# Antibody replacements against a Lin0512 family protein

Target, a bacterial Lin0512 family protein: MKQVMFVELGMGVDLHGQDVTKAAVRAVRNAIERNSMPGMRALVDGDTSRMQVRVHLAVPADADQLDVEAVRAVFPYGQVSVQVGPGGMLAPSGIFLADKNDRNEMIYVVNAAIEVGV

Starting VH and VL, each numbered sequentially: VH: EVQLVESGGGLVQPGGSLRLSCAASGFKLDVSAMNWVRQAPGKGLEWVGEINHRYKKYTTHYAESVKGRFTISRDDSKNSLYLQMNSLKTEDTAVYYCARLNRYRILDPEVDQKLSPWGQGTTVTVSS VL: DIVMTQTPLSLSVTPGQPASISCKSSQSLEDGFGDIFFNWVLQKPGQSPQRLIYEVSNRLSGVPDRFSGSGSGTDFTLKISRVEAEDVGVYYCMQFDDLLTFGQGTKLEIK

Backbone model:
Amino acid sequence: MKQVMFVELGMGVDLHGQDVTKAAVRAVRNAIERNSMPGMRALVDGDTSRMQVRVHLAVPADADQLDVEAVRAVFPYGQVSVQVGPGGMLAPSGIFLADKNDRNEMIYVVNAAIEVGV
Amino acid sequence: EVQLVESGGGLVQPGGSLRLSCAASGFKLDVSAMNWVRQAPGKGLEWVGEINHRYKKYTTHYAESVKGRFTISRDDSKNSLYLQMNSLKTEDTAVYYCARLNRYRILDPEVDQKLSPWGQGTTVTVSS
Amino acid sequence: DIVMTQTPLSLSVTPGQPASISCKSSQSLEDGFGDIFFNWVLQKPGQSPQRLIYEVSNRLSGVPDRFSGSGSGTDFTLKISRVEAEDVGVYYCMQFDDLLTFGQGTKLEIK
Repeated sequence: MKQVMFVELGMGVDLHGQDVTKAAVRAVRNAIERNSMPGMRALVDGDTSRMQVRVHLAVPADADQLDVEAVRAVFPYGQVSVQVGPGGMLAPSGIFLADKNDRNEMIYVVNAAIEVGV
Repeated sequence: EVQLVESGGGLVQPGGSLRLSCAASGFKLDVSAMNWVRQAPGKGLEWVGEINHRYKKYTTHYAESVKGRFTISRDDSKNSLYLQMNSLKTEDTAVYYCARLNRYRILDPEVDQKLSPWGQGTTVTVSS
Repeated sequence: DIVMTQTPLSLSVTPGQPASISCKSSQSLEDGFGDIFFNWVLQKPGQSPQRLIYEVSNRLSGVPDRFSGSGSGTDFTLKISRVEAEDVGVYYCMQFDDLLTFGQGTKLEIK
């Protein structure tokens, strides 16, 4: 993208079940739900298909299991590009809940940084 | 570990039909765009077709050379991809591969290696 | 469909000498993010194809650093700084920006 206009930051977790996709979707929703982007409609002349969205995900485990298209689906407008790298956190929960499909006692924490512009 | 295993190849007469299978493990097929690729003896690699993931409603696309004769389908309960080949011609003789291709960036090369494996292929021979 | 054109189609190289393979696409593979879905694939004799370089220039795990990829837009290059006997095989460029298409292949042989 030629110009980054906004950077939105988010964090998402999956407390049990170790579902990296749920954590990633929550991270991007967290990033976009708390922000307004004044001026973006004017910058793209009302054509939201001109908006460019670059999603950086930092995942602590199971990057090869991540459903990136579920992450893309969060964004109703623009062109969306996703990049996945190492990061986030495996945080101990102190409990194992078999009825929540836990594989271990770790909480998955995913971070998102979202660049929006033209 | 992500793996793709092709099967169902064999010898078939021109005009016949054959169904190839691609069994996937280590990921769910419905979240990936899947492709069939073939290689005729002594020739280069040729794309056959694709079936998209569920967020693109499993839309399919085919190479012109096979359009109308080949059909890609999936069975998510078996995590398997299929290539139904009808009205086979001698030109369809090839090793057939299934391939996972994703249009996003993975920064860790070891993770990226896992996301787009190539199988060993299955051989289809069309001859009298 | 995007057509991928490789040159040369055959290359005979003395061990220790460099090699260069060109691939041109019929339309730009660049998007607005700088991501280029373009790979180099190597098929060694008697083996299945294996990815060598992804996103133009990134070597996969286990690929020697004598291999390098470069390019942008419609023009892409694979270079081998010092060819070794284990490098023999057929090299394919491929794009998957719009569907999936391959170059014709470049057969690398040792003199």

All structures and binding changes here are computed predictions, with nothing measured in the lab.

## Variant 1: VH R103K + L107Y

Problem: VH R103 makes a backbone hydrogen bond to target R72. VH L107 rests against target Q83 and G85 and pairs backbones with V84. Is R103K + L107Y an upgrade or a downgrade?

Solution: A large predicted downgrade. No reliable pose emerges, and this variant alone cannot assign the blame. The starting design remains the incumbent, the best so far.

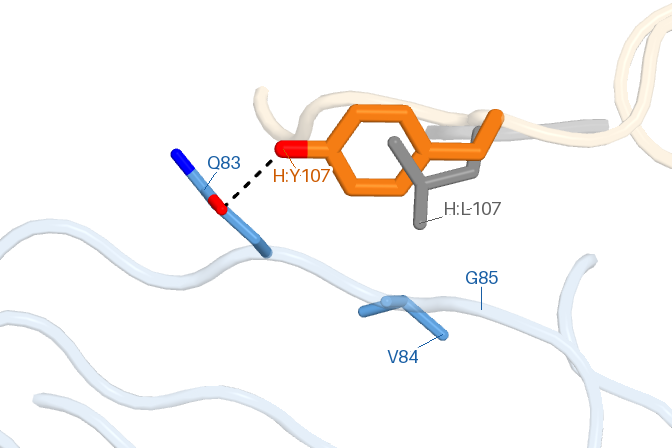
VH L107Y near target Q83, V84 and G85, with the old side chain gray, the new one orange and target residues blue. Each close-up shows one of several predicted models, with close polar atoms joined by dashes; the text follows the consensus of the predictions, so the two can differ.

## Variant 2: VH L107Y

Problem: Does L107Y alone, beside target Q83, V84 and G85, damage binding?

Solution: It does; predicted binding suffers badly, even without R103K. The pose is again uncertain. A rigid aromatic ring may fit this target strand less well than leucine.

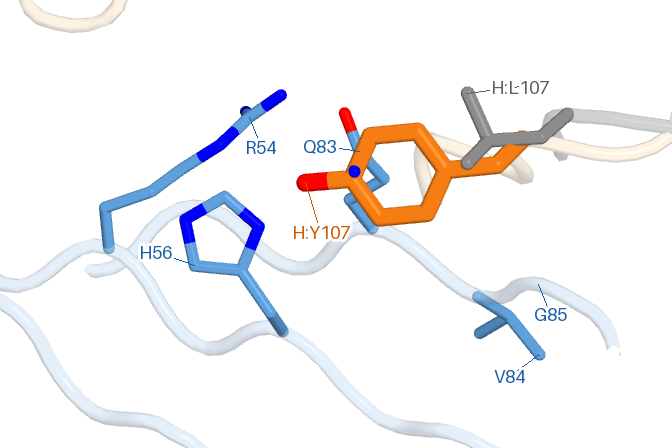
VH L107Y laid onto the incumbent's pose, near target Q83, V84 and G85.

## Variant 3: VL G32E

Problem: VL G32 shares a backbone hydrogen bond with target M1. Does G32E leave affinity intact?

Solution: No, predicted affinity drops sharply. The complex cannot be placed confidently. The loop may need glycine's small size or backbone freedom.

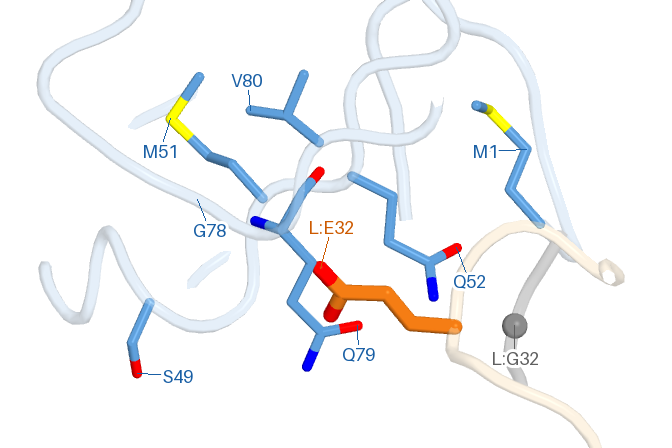
VL G32E laid onto the incumbent's pose, near target M1, Q52 and Q79.

## Variant 4: VL G32H

Problem: Is histidine, replacing the same glycine beside target M1, likely to make the binder stickier?

Solution: No, it is predicted to be less sticky, with no dependable pose. Since two unlike side chains both hurt, size or flexibility probably matters more than charge.

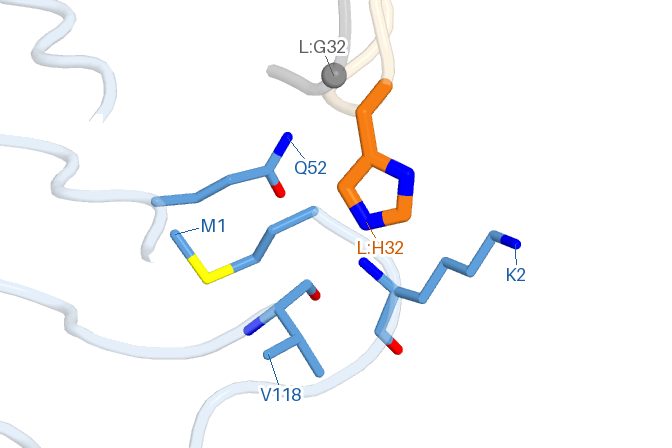
VL G32H laid onto the incumbent's pose, near target M1, K2 and Q52.

## Variant 5: VH H53T + VL D97N

Problem: VH H53 lies against E69 in a target helix, while VL D97 has no lasting target contact. With H53T + D97N, would binding get stronger?

Solution: Yes, modelled binding gets stronger. VH T53 only grazes E69, and VL N97 removes a negative charge without engaging the target. The contacts do not explain the gain, and neither replacement can be credited alone. Both enter the incumbent.

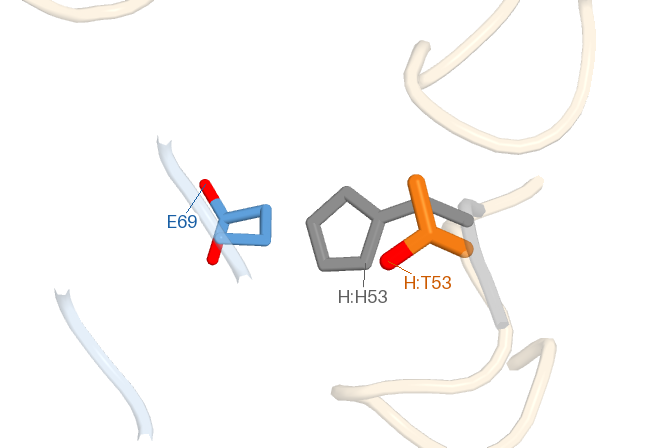
VH H53T beside target E69.

## Variant 6: VH R103K

Problem: VH R103 has a backbone hydrogen bond to target R72. Is R103K alone an upgrade or a downgrade?

Solution: Neither; the prediction is a sideways move. Lysine keeps the bond and the positive charge, which probably explains the tolerance. The incumbent retains arginine.

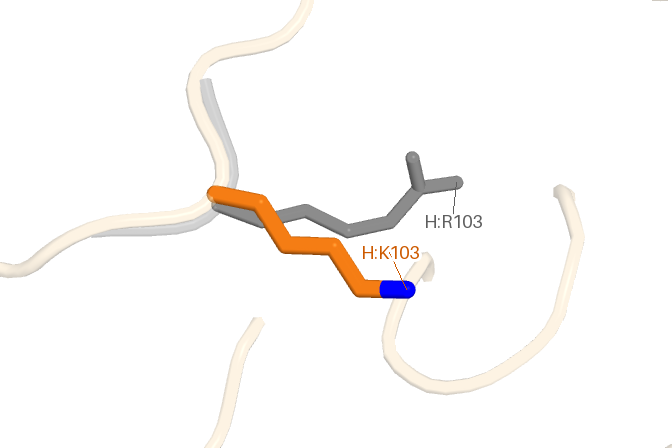
VH R103K, with no target residue close enough to draw.

## Variant 7: VL D35Q

Problem: VL D35 forms a salt bridge with target R54 and a hydrogen bond to S81. Does D35Q damage binding?

Solution: It does; computed binding suffers. Neutral glutamine keeps the S81 bond but loses the salt bridge, the likely cost. VL F33 also loses touch with target M1.

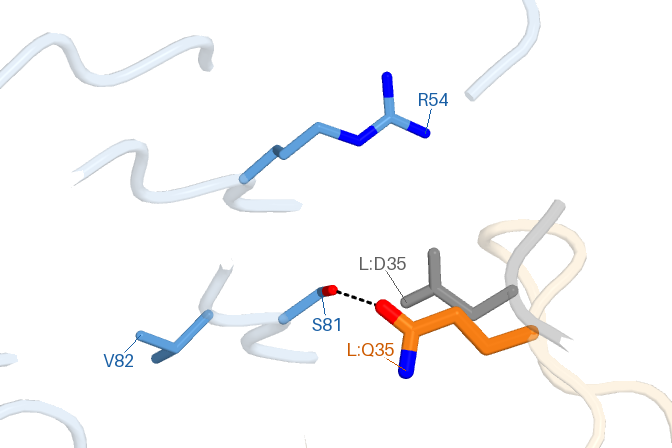
VL D35Q near target R54, S81 and V82.

## Variant 8: VH Y55F

Problem: VH Y55 covers target helix residues E69, A70 and A73. Does Y55F leave affinity intact?

Solution: Yes, predicted affinity is intact. The ring now meets target D67, E69 and A70, and VH R54 gains a salt bridge to D67. The hydroxyl seems dispensable, but the incumbent keeps tyrosine.

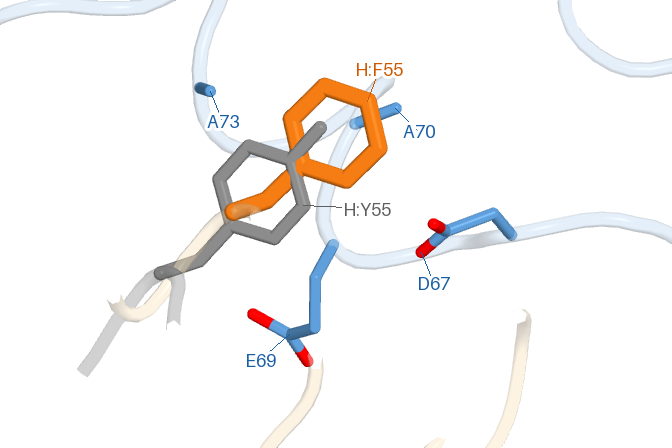
VH Y55F near target D67, E69, A70 and A73.

## Variant 9: VH I106V

Problem: In the incumbent, VH I106 only brushes target V84. Is I106V likely to make the binder stickier?

Solution: Yes, it is predicted to be stickier. Valine touches V84 just as lightly, but backbone hydrogen bonds appear from VH G26 to target Q65 and from VL F33 to target R54. Trimming a carbon may let the loops settle better. I106V joins the incumbent.

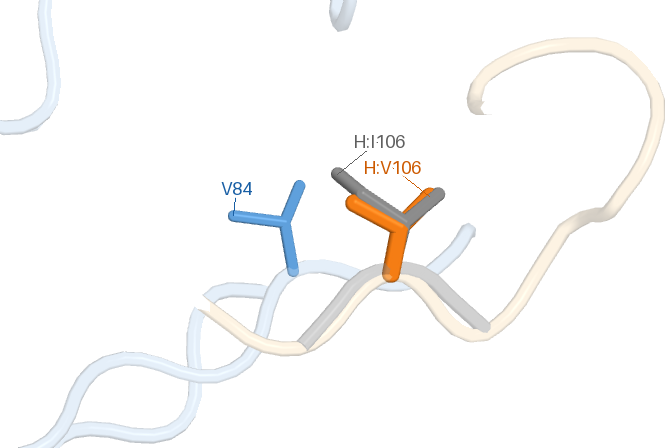
VH I106V beside target V84.

## Variant 10: VH L107W

Problem: VH L107 lies along target Q83 and G85, its backbone bonded to V84. Is L107W an upgrade or a downgrade?

Solution: A steep predicted downgrade. Tryptophan touches the same residues but loses the backbone bond, and VH R105 loses its hydrogen bond to target Q83. The bulky ring probably disturbs the strand pairing.

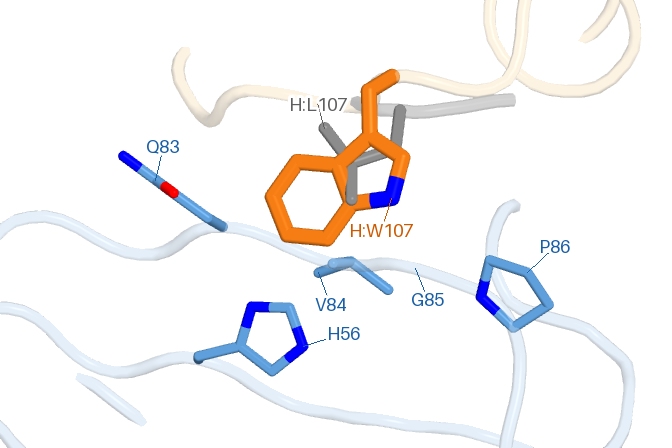
VH L107W near target H56 and Q83 through P86.

## Variant 11: VL F38L

Problem: VL F38 makes no consistent contact with the target. If the binder carried F38L, would binding get stronger?

Solution: Yes, it is expected to strengthen. Leucine has no steady contact either, and VH R105 loses its hydrogen bond to target Q83, so the contacts offer no explanation. Altered packing within the antibody is one possibility. F38L is carried forward.

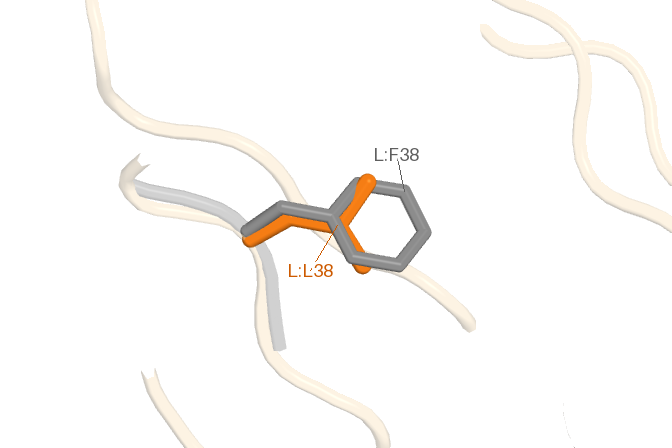
VL F38L, with no target residue near enough to show.

## Variant 12: VH L107W

Problem: With VL L38 in place, VH L107 still engages target Q83, V84 and G85. Does L107W damage binding in this setting?

Solution: It does; predicted binding suffers heavily. This time no trustworthy pose forms, suggesting that F38L makes no room for the larger ring.

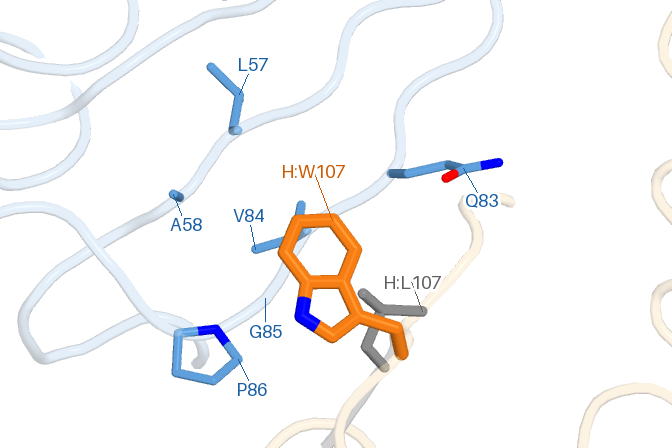
VH L107W near target L57, A58 and Q83 through P86.

## Variant 13: VH L107Y

Problem: Tyrosine now replaces that leucine along target Q83 to G85. Does L107Y leave the present incumbent's affinity intact?

Solution: No, computed affinity drops greatly. Tyrosine keeps leucine's contacts and adds a hydrogen bond to Q83, yet VL D35 loses its salt bridge with target R54. Accommodating the ring may strain other parts of the interface.

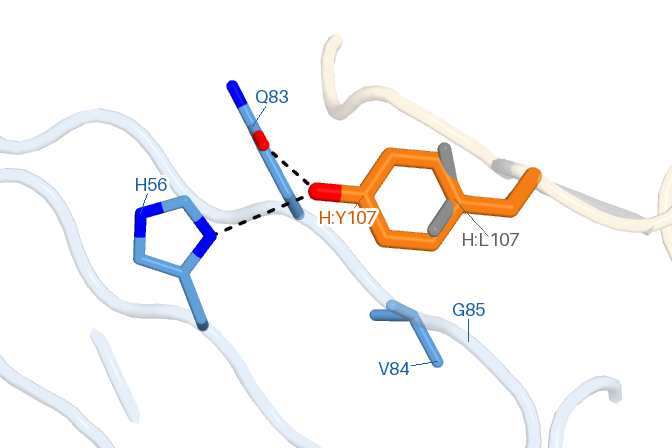
VH L107Y near target H56, Q83, V84 and G85.

## Variant 14: VH Y55V + VL F33L

Problem: VH Y55 rests on target E69, A70 and A73. VL F33 spans target M1, Q52 to R54 and Q79 to S81. Is Y55V + F33L likely to make the binder stickier?

Solution: No, it is predicted to be far less sticky. VH V55 loses target A73, while VL L33 loses target M1 and V53 and meets R54 through a backbone hydrogen bond. The pose shifts, breaking the VL D35 salt bridge and the bond from VH G26 to target Q65. Lost aromatic surface is a plausible cause, though the two replacements cannot be separated.

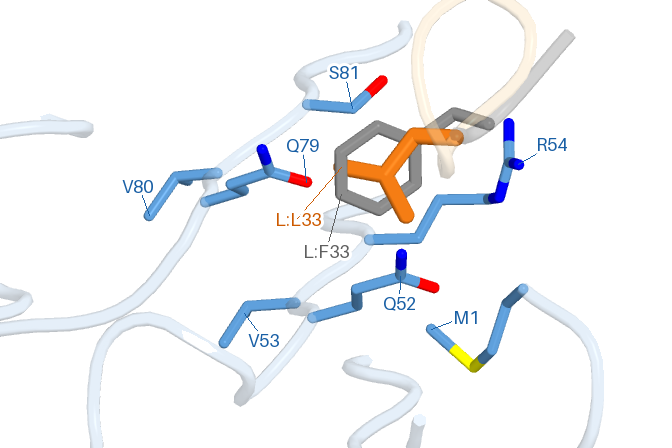
VL F33L near target M1, Q52 to R54 and Q79 to S81.

## Variant 15: VH Y104L

Problem: VH Y104 sits on target V68, V82 and V84, a hydrophobic patch between helix and strand. With Y104L, would binding get stronger?

Solution: No, modelled binding weakens greatly. Leucine keeps those neighbours and adds target L66 and Q83, so lost contacts are not the explanation. A broad, flat ring may simply fit the patch better.

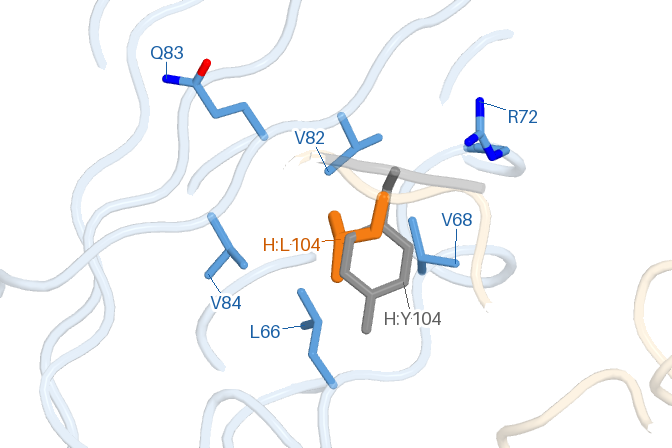
VH Y104L near target L66, V68, V82, Q83 and V84.

## Variant 16: VH L107Y + VL D35E

Problem: VH L107 lines target Q83 to G85, and VL D35 engages target R54 and S81. Is L107Y + D35E an upgrade or a downgrade?

Solution: A large predicted downgrade. Tyrosine hydrogen-bonds to Q83 but leaves G85, and glutamate holds S81 without the salt bridge. L107Y is very harmful alone, so the share due to D35E is unclear.

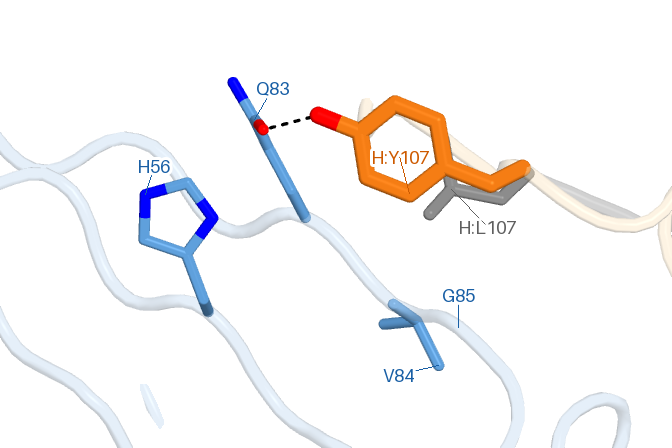
VH L107Y in the paired variant, near target H56, Q83, V84 and G85.

## Variant 17: VL D35E

Problem: VL D35 pairs with target R54 and hydrogen-bonds to S81. Does D35E alone, which keeps the charge, damage binding?

Solution: It does; predicted binding suffers. Glutamate loses both interactions and only skims target S81 and V82. Its extra carbon probably puts the carboxylate out of position.

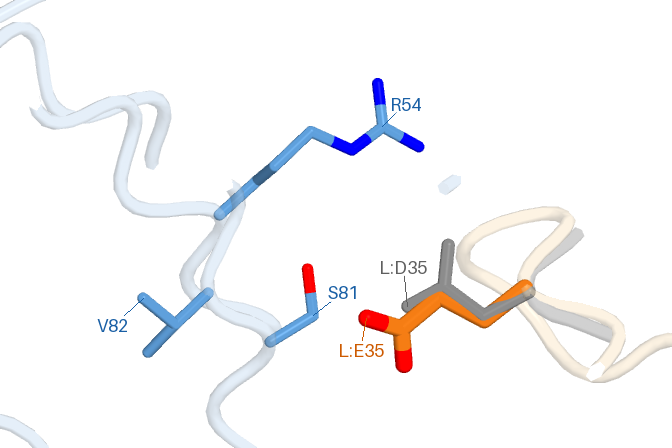
VL D35E near target R54, S81 and V82.

## The best design and what the target wants

The best design carries VH H53T + I106V and VL F38L + D97N, and its predicted binding is far better than the start's.

Its sequences: VH: EVQLVESGGGLVQPGGSLRLSCAASGFKLDVSAMNWVRQAPGKGLEWVGEINTRYKKYTTHYAESVKGRFTISRDDSKNSLYLQMNSLKTEDTAVYYCARLNRYRVLDPEVDQKLSPWGQGTTVTVSS VL: DIVMTQTPLSLSVTPGQPASISCKSSQSLEDGFGDIFLNWVLQKPGQSPQRLIYEVSNRLSGVPDRFSGSGSGTDFTLKISRVEAEDVGVYYCMQFNDLLTFGQGTKLEIK

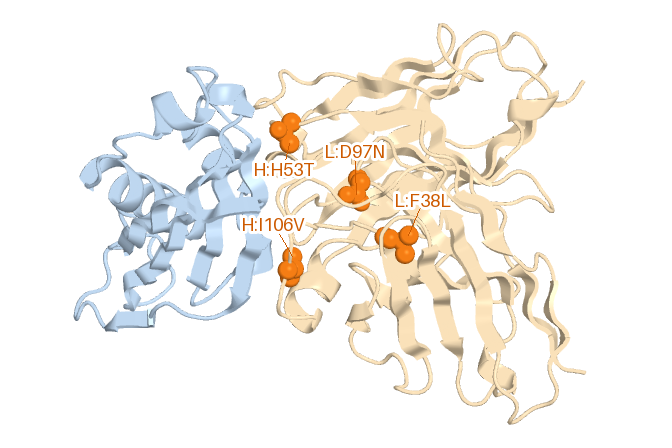
The final complex, with the target pale blue, the binder pale orange and side chains that differ from the start as orange spheres.

The predictions favor a VH loop that pairs backbones with the target strand at V82 and V84, through VH R105 and L107. They prefer leucine to a large aromatic at VH 107, but tyrosine to leucine at VH 104, over the target's valines. Either tyrosine or phenylalanine serves at VH 55 against the helix, and either arginine or lysine at VH 103.

In VL, they favor glycine at 32 beside target M1, and aspartate at 35, whose charge and length both appear to suit target R54. VL F33 covers a wide stretch of the target's strands, and replacing its ring together with that of VH Y55 is best avoided.

The predicted gains lie at the margins of the interface or away from it: valine at VH 106, leucine at VL 38, and VH T53 together with VL N97.